The target is the plasmid replication protein RepB from Pseudomonas.

Target sequence: MAVDLSAMRQLFQEGELKSAMVVPVPMQLNAWELIAVCKDGSKEHMTIARSDRRKVYKSLKSVHADAARVGFTQVVIQVEALQVA

Starting binder sequence: SSEIERTLKEIFDEFEKELKGSKEKDVDDIFEKYVLKVFKRFNIPPDQKIFITLDLNKFDFNSPGAAKRVFYAFFGLFVEAAAKFLKEREAQ

The predicted pose of the binder on its target:
Amino acid sequence: MAVDLSAMRQLFQEGELKSAMVVPVPMQLNAWELIAVCKDGSKEHMTIARSDRRKVYKSLKSVHADAARVGFTQVVIQVEALQVA
Amino acid sequence: SSEIERTLKEIFDEFEKELKGSKEKDVDDIFEKYVLKVFKRFNIPPDQKIFITLDLNKFDFNSPGAAKRVFYAFFGLFVEAAAKFLKEREAQ
């Protein structure tokens, strides 16, 4: 499932989101995605505004800025070396 | 062990020195370079997932120099997580 920033903020404000994860995009250097984990265990990928296309962040700073805009106070970041190989 | 912590401290000190002399536009590349250095130095499989938790309230992302402060914290948290992983691996 996928939602844009406005919708993800609304879900957060409604108390439907449990946690946030920042994960690397497979086989892309310096590329990250933001995932919100819902209370029911489902996952919502952050999208480009008014689109179903997943938002790809080219820096960790930008993905964390969006996580903060949603309302998250913490994120779990998945770090690995495969992006650079 | 003290060897893991000593080596990680040396890598952190190298990272810190390079970060201080860098432009803010280069900080993402510096971070990835030193993450890779840790993986290679300790023979960590490249697909090994290491998780860190970042407290977003500790940062003003809009202030000048924010990128360097954020990545300094990121690498510190990564080193802590890597040390825990390596100590657990050593104990097996």

All structures and binding effects described here are computed, and none is measured.

The first trial is K49Q. Between the starting design and this variant, neither is predicted to be the better binder. The binder's K49 sits in a loop against target Q78, and glutamine keeps that contact. The positive charge therefore seems dispensable, and the starting design remains the running best.

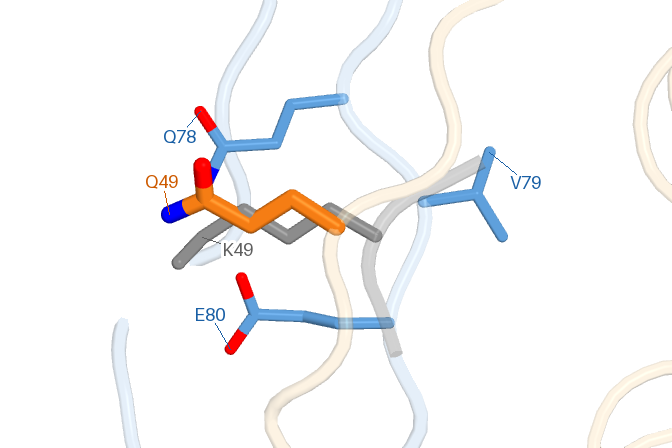
K49Q is shown with the old side chain in gray, the new one in orange, and target Q78, V79 and E80 in blue. Only one of the repeated predictions is pictured each time, with dashes for its possible hydrogen bonds; only those that persist from model to model count as bonds in the text.

Once F39R is introduced, the design becomes a weaker binder in the prediction. F39, on the binder's second helix, rests against target E80 and A81. Arginine keeps both contacts and adds a hydrogen bond to the backbone of target V79, but along the same helix, binder D28, F31 and L36 lose touch with target S59, L60 and V84, respectively. The new bond probably cannot make up for a less well seated helix.

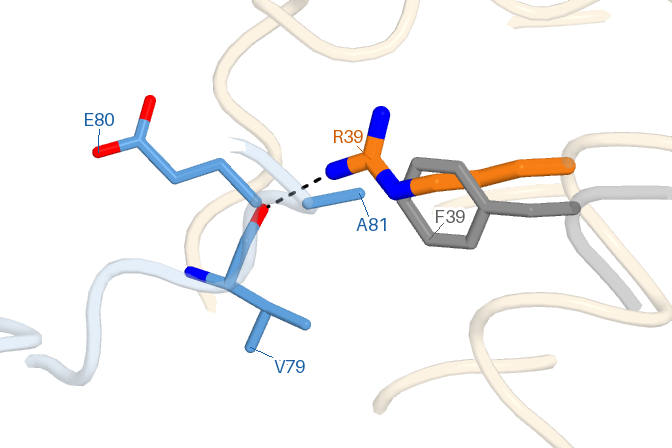
F39R is shown with target V79, E80 and A81.

If F39Y is applied instead, binding is expected to stay flat. Tyrosine also bonds to the backbone of target V79 and lies against E80 and A81, this time leaving the helix's other contacts intact. The comparison with arginine suggests that an aromatic ring suits this position, while the extra hydrogen bond adds little. F39 is retained.

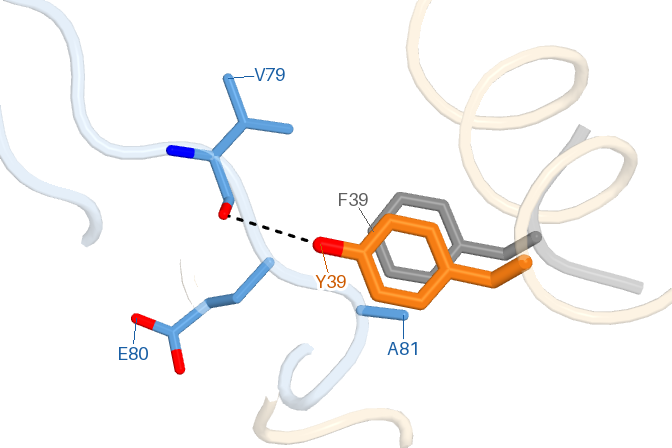
F39Y is shown beside target V79, E80 and A81.

With F51K in place, the binder is predicted to underperform the running best. F51 lies on the binder strand that pairs with a target strand, and its ring covers target V76 and Q78. Lysine reaches the same residues, and a salt bridge appears between binder K49 and target E80, but binder F31, L36 and L56 lose their respective contacts with target L60, V84 and F72. A charged side chain is probably a poor cover for the nonpolar V76.

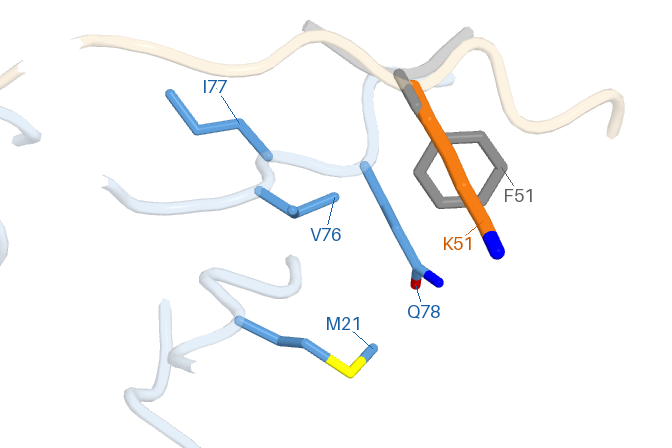
F51K is shown with target M21, V76, I77 and Q78.

Checked in silico, L36M/Q48L/K49Q looks like a downgrade. Methionine at binder position 36 touches target L82 in place of V84, position 48 only grazes the target before and after, and position 49 stays against target Q78. The binder's loop also loosens its hold on target L82, losing a backbone hydrogen bond from P46 and a contact from D47, while binder F31 leaves target L60. Since K49Q alone is neutral, suspicion falls on the other substitutions or on the combination, and none is kept.

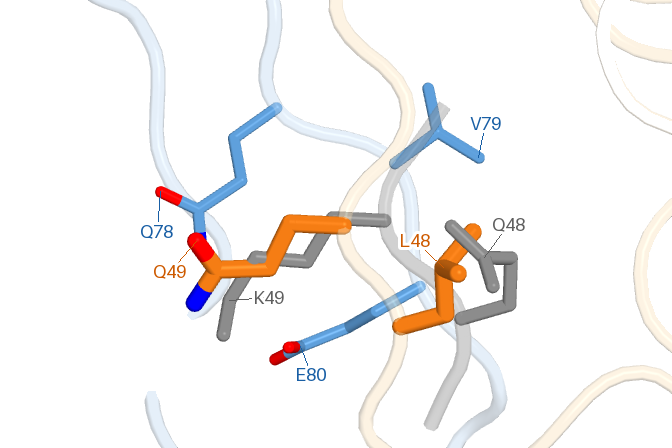
Q48L and K49Q are shown with target Q78, V79 and E80.

Of the running best and the F74I variant, the better predicted binder is the variant. F74, on the binder's third helix, touches target L60, H64 and I77. In this model isoleucine keeps only the I77 contact, while binder F31 gains one with target W32. A smaller hydrophobic side chain may let the helices settle more comfortably against the target, though the contacts alone do not explain the gain. F74I is carried forward.

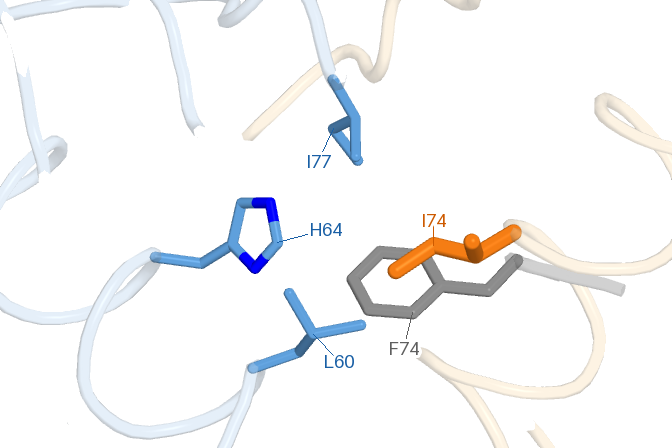
F74I is shown with target L60, H64 and I77.

Once E32S/T53L/L54V is added, the design is predicted to bind more tightly. Binder E32 only skims the target in the running best, whereas serine forms a hydrogen bond to target N30. On the binder's strand, L53 touches target Q74 as threonine does, and V54 preserves leucine's contacts with target H64 and I77 and its backbone bond to V75. Binder D28 gains a contact with target N30, and binder F31 loses target W32.

Valine favors strand conformations and might steady the paired edge, but this trial cannot assign credit to any one substitution. All three enter the running best.

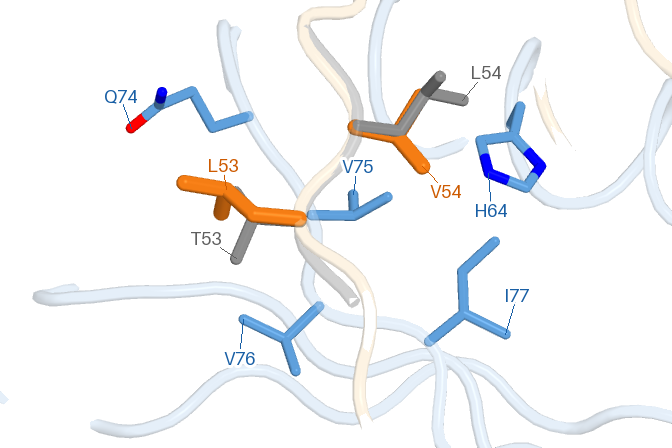
T53L and L54V are shown with target H64, Q74, V75, V76 and I77.

If F51L is applied, predicted binding stays level. Leucine covers target V76 and Q78 just as phenylalanine does. Set beside the loss with lysine, this suggests that the position needs a nonpolar side chain but has no special need for a ring. The running best keeps F51.

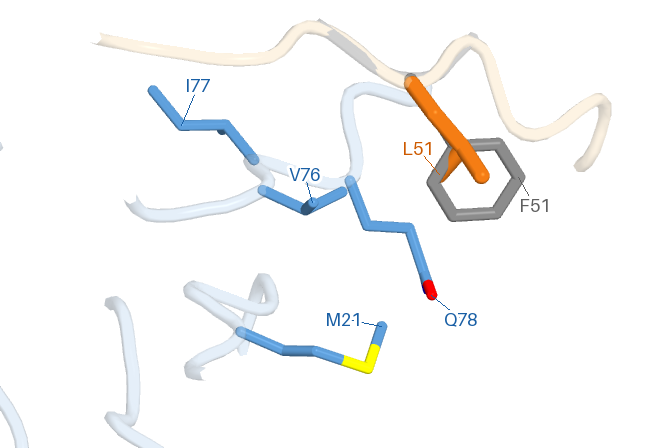
F51L is shown with target M21, V76, I77 and Q78.

With F71I in place, the binder is predicted to outbind the running best. Both side chains reach from the third helix to target L60, so the contact changes lie elsewhere. Binder F31, F61 and A66 gain contacts with target W32, A68 and K61, respectively, while binder V54 and I74 draw away from target I77. As at position 74, trimming a bulky ring may let neighboring residues approach the target's helix. F71I is carried forward.

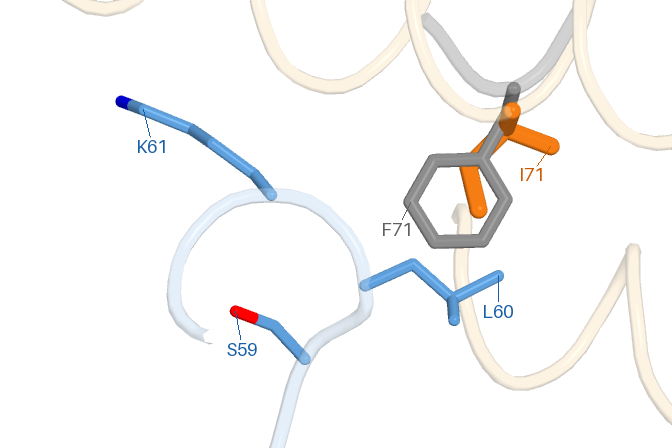
F71I is shown with target S59, L60 and K61.

In silico, F31S looks like a wash. F31, on the binder's second helix, lies against target W32 and L60, whereas serine scarcely reaches L60. Packing shifts around it: binder V54 and I74 regain target I77, while binder V35, I52 and I74 lose target V79, I77 and H64, respectively. The contacts do not explain why losing the ring is tolerated, but it appears less essential than it looks. F31 stays.

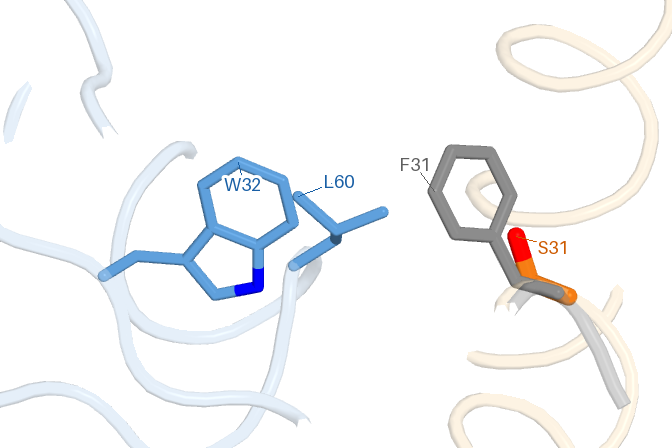
F31S is shown with target W32 and L60.

Between the running best and the D29L variant, the prediction favors neither. Binder D29 forms a hydrogen bond to target N30, while leucine merely brushes target L29 and N30. Binder D28 and L36 also lose target N30 and V84, respectively, as binder V54 and I74 return to target I77. A hydrogen bond to this target loop may be worth little because water can satisfy the same groups. D29 is kept.

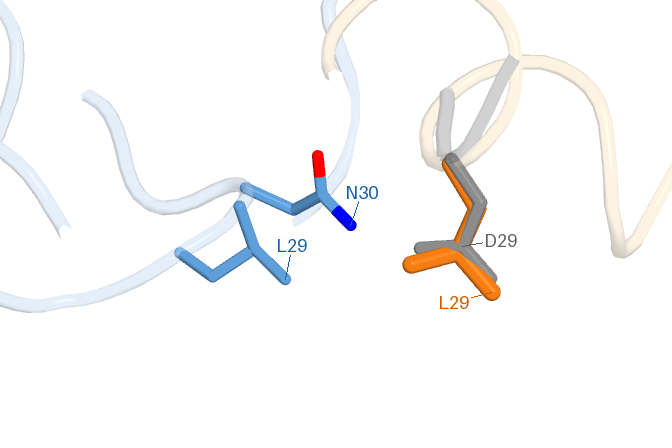
D29L is shown with target L29 and N30.

When F39Y is introduced into the present running best, modelled binding becomes neither tighter nor weaker. Tyrosine again keeps the contacts with target E80 and A81 and bonds to the backbone of V79. Binder V54 and I74 regain target I77, and binder D28 loses target N30. The same outcome in a second background supports the idea that the hydroxyl adds little, and F39 remains.

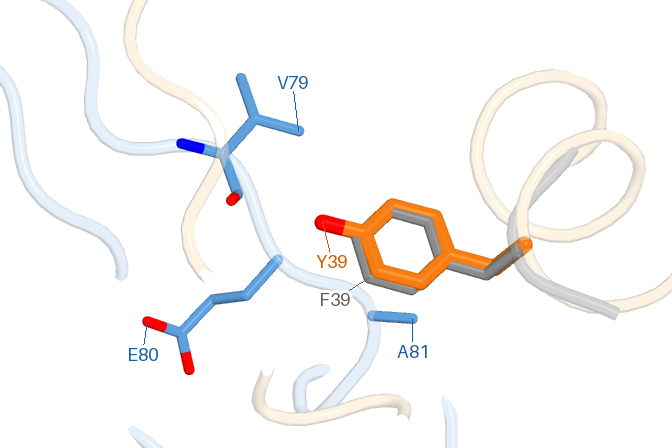
F39Y is shown with target V79, E80 and A81.

If D28E/L56A/A66K is applied, binding is expected to go down. Glutamate at binder position 28 reproduces aspartate's contacts with target N30 and S59 and its hydrogen bond to the L60 backbone. Binder L56, in the loop after the strand, nestles among target H64, A67, A68, F72, T73, Q74 and V75, but alanine retains only the contact and backbone bond with T73. Binder A66 sits against target K61, which lysine hardly touches.

Binder F61, A67 and V70 also lose contacts with the target's helix, although binder S63 gains a hydrogen bond to target K61 and binder V54 and I74 regain target I77. An emptied pocket and repulsion between the lysines are both plausible causes, and the trial does not separate them. The running best is unchanged.

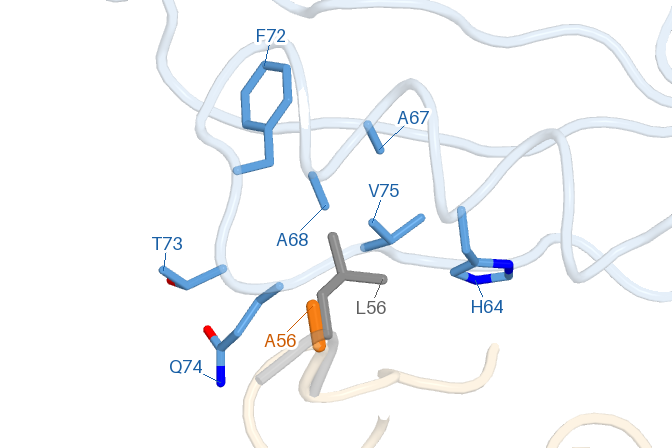
L56A is shown with target H64, A67, A68, F72, T73, Q74 and V75.

With F39Y/F51L/N57T in place, the binder is predicted to match the running best. Y39 adds its bond to the backbone of target V79, L51 still covers target V76 and Q78, and T57 touches target T73 from the binder's loop as asparagine does. Binder P46 gains a contact with target L82. These conservative substitutions seem to preserve the interface without improving it, and they are not adopted.

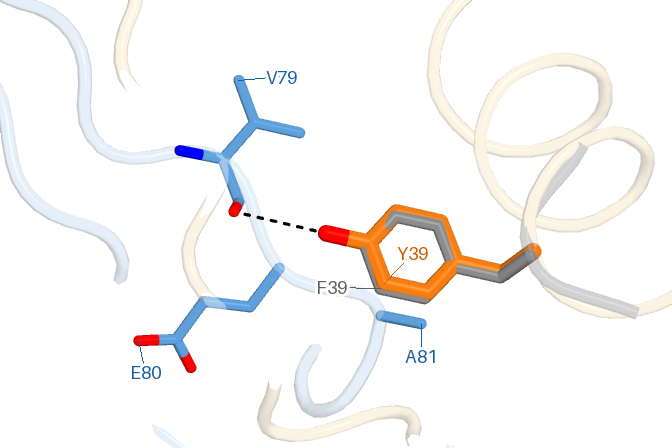
F39Y is shown next to target V79, E80 and A81.

Checked computationally, L56N comes out about even. Asparagine keeps the backbone bond to target T73 and the contacts with H64, T73 and V75, gives up A67, A68, F72 and Q74, and adds a hydrogen bond to the backbone of H64. Binder V54 trades target H64 for I77, which binder I74 also regains. The new bond may offset the lost packing, something alanine's side chain could not do. L56 stays, but the result cautions against blaming the D28E/L56A/A66K loss on the missing leucine alone.

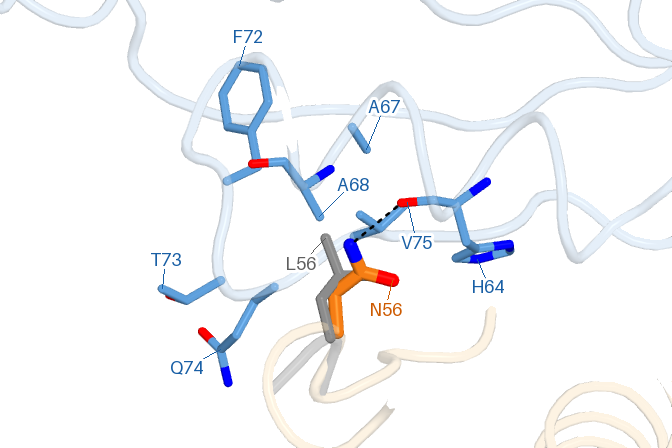
L56N is shown with target H64, A67, A68, F72, T73, Q74 and V75.

Of the running best and the S32E variant, neither is computed to bind better. Binder S32 forms a hydrogen bond to target N30, while the restored glutamate bonds to that residue's backbone and lies against target L29 and N30. Binder D28 loses its contact with target N30. The neutral reversion suggests that the gain from E32S/T53L/L54V owes more to one or both strand substitutions, although the background now includes F71I. S32 is kept.

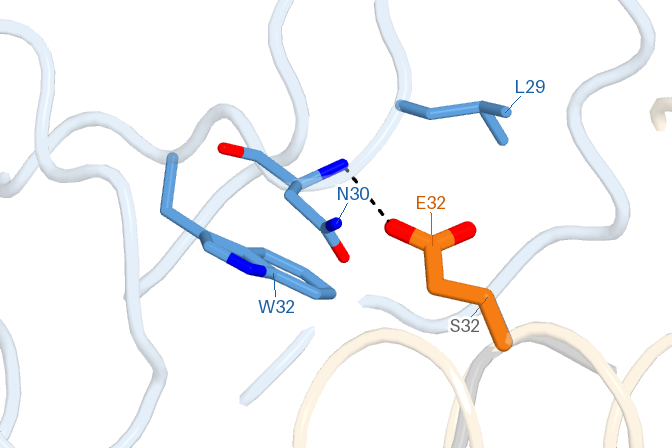
S32E is shown with target L29, N30 and W32.

The best design overall carries E32S/T53L/L54V/F71I/F74I. It is predicted to bind far better than the starting design, and its interface is modelled with confidence.

Final binder sequence: SSEIERTLKEIFDEFEKELKGSKEKDVDDIFSKYVLKVFKRFNIPPDQKIFILVDLNKFDFNSPGAAKRVIYAIFGLFVEAAAKFLKEREAQ

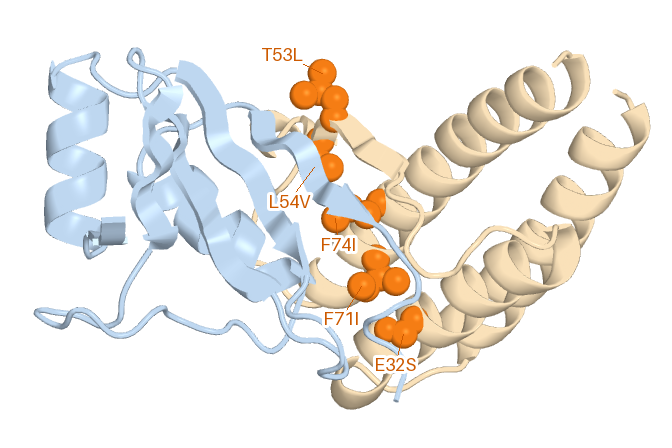
The whole final complex is shown with the target in pale blue, the binder in pale orange, and the side chains that differ from the start as orange spheres.

Against RepB, the predictions favor a binder built around strand pairing. The backbones of binder positions 50, 52, 54 and 56 bond to target V79, I77, V75 and T73, and binder P46 extends that seam to target A81 and L82. Along the binder's strand, they favor nonpolar side chains: phenylalanine or leucine at 51, and leucine at 53 with valine at 54, a pair never tested separately. Binder position 56 accepts either a leucine that fills its pocket or an asparagine that forms a hydrogen bond there.

On the binder's helices, the clearest preference is for isoleucine over phenylalanine at 71 and 74. In the final model both meet target L60, and I74 also meets target H64. Binder position 39 does best with an aromatic ring, while 29, 31, 32, 49 and 57 tolerate the substitutions tried. The predictions argue against arginine at 39, lysine at 51, and combinations that loosen the hold on target L82 or strip contacts from the target's helix. An added hydrogen bond is no assurance of better predicted binding, and hydrophobic side chains of a fitting size appear to matter more.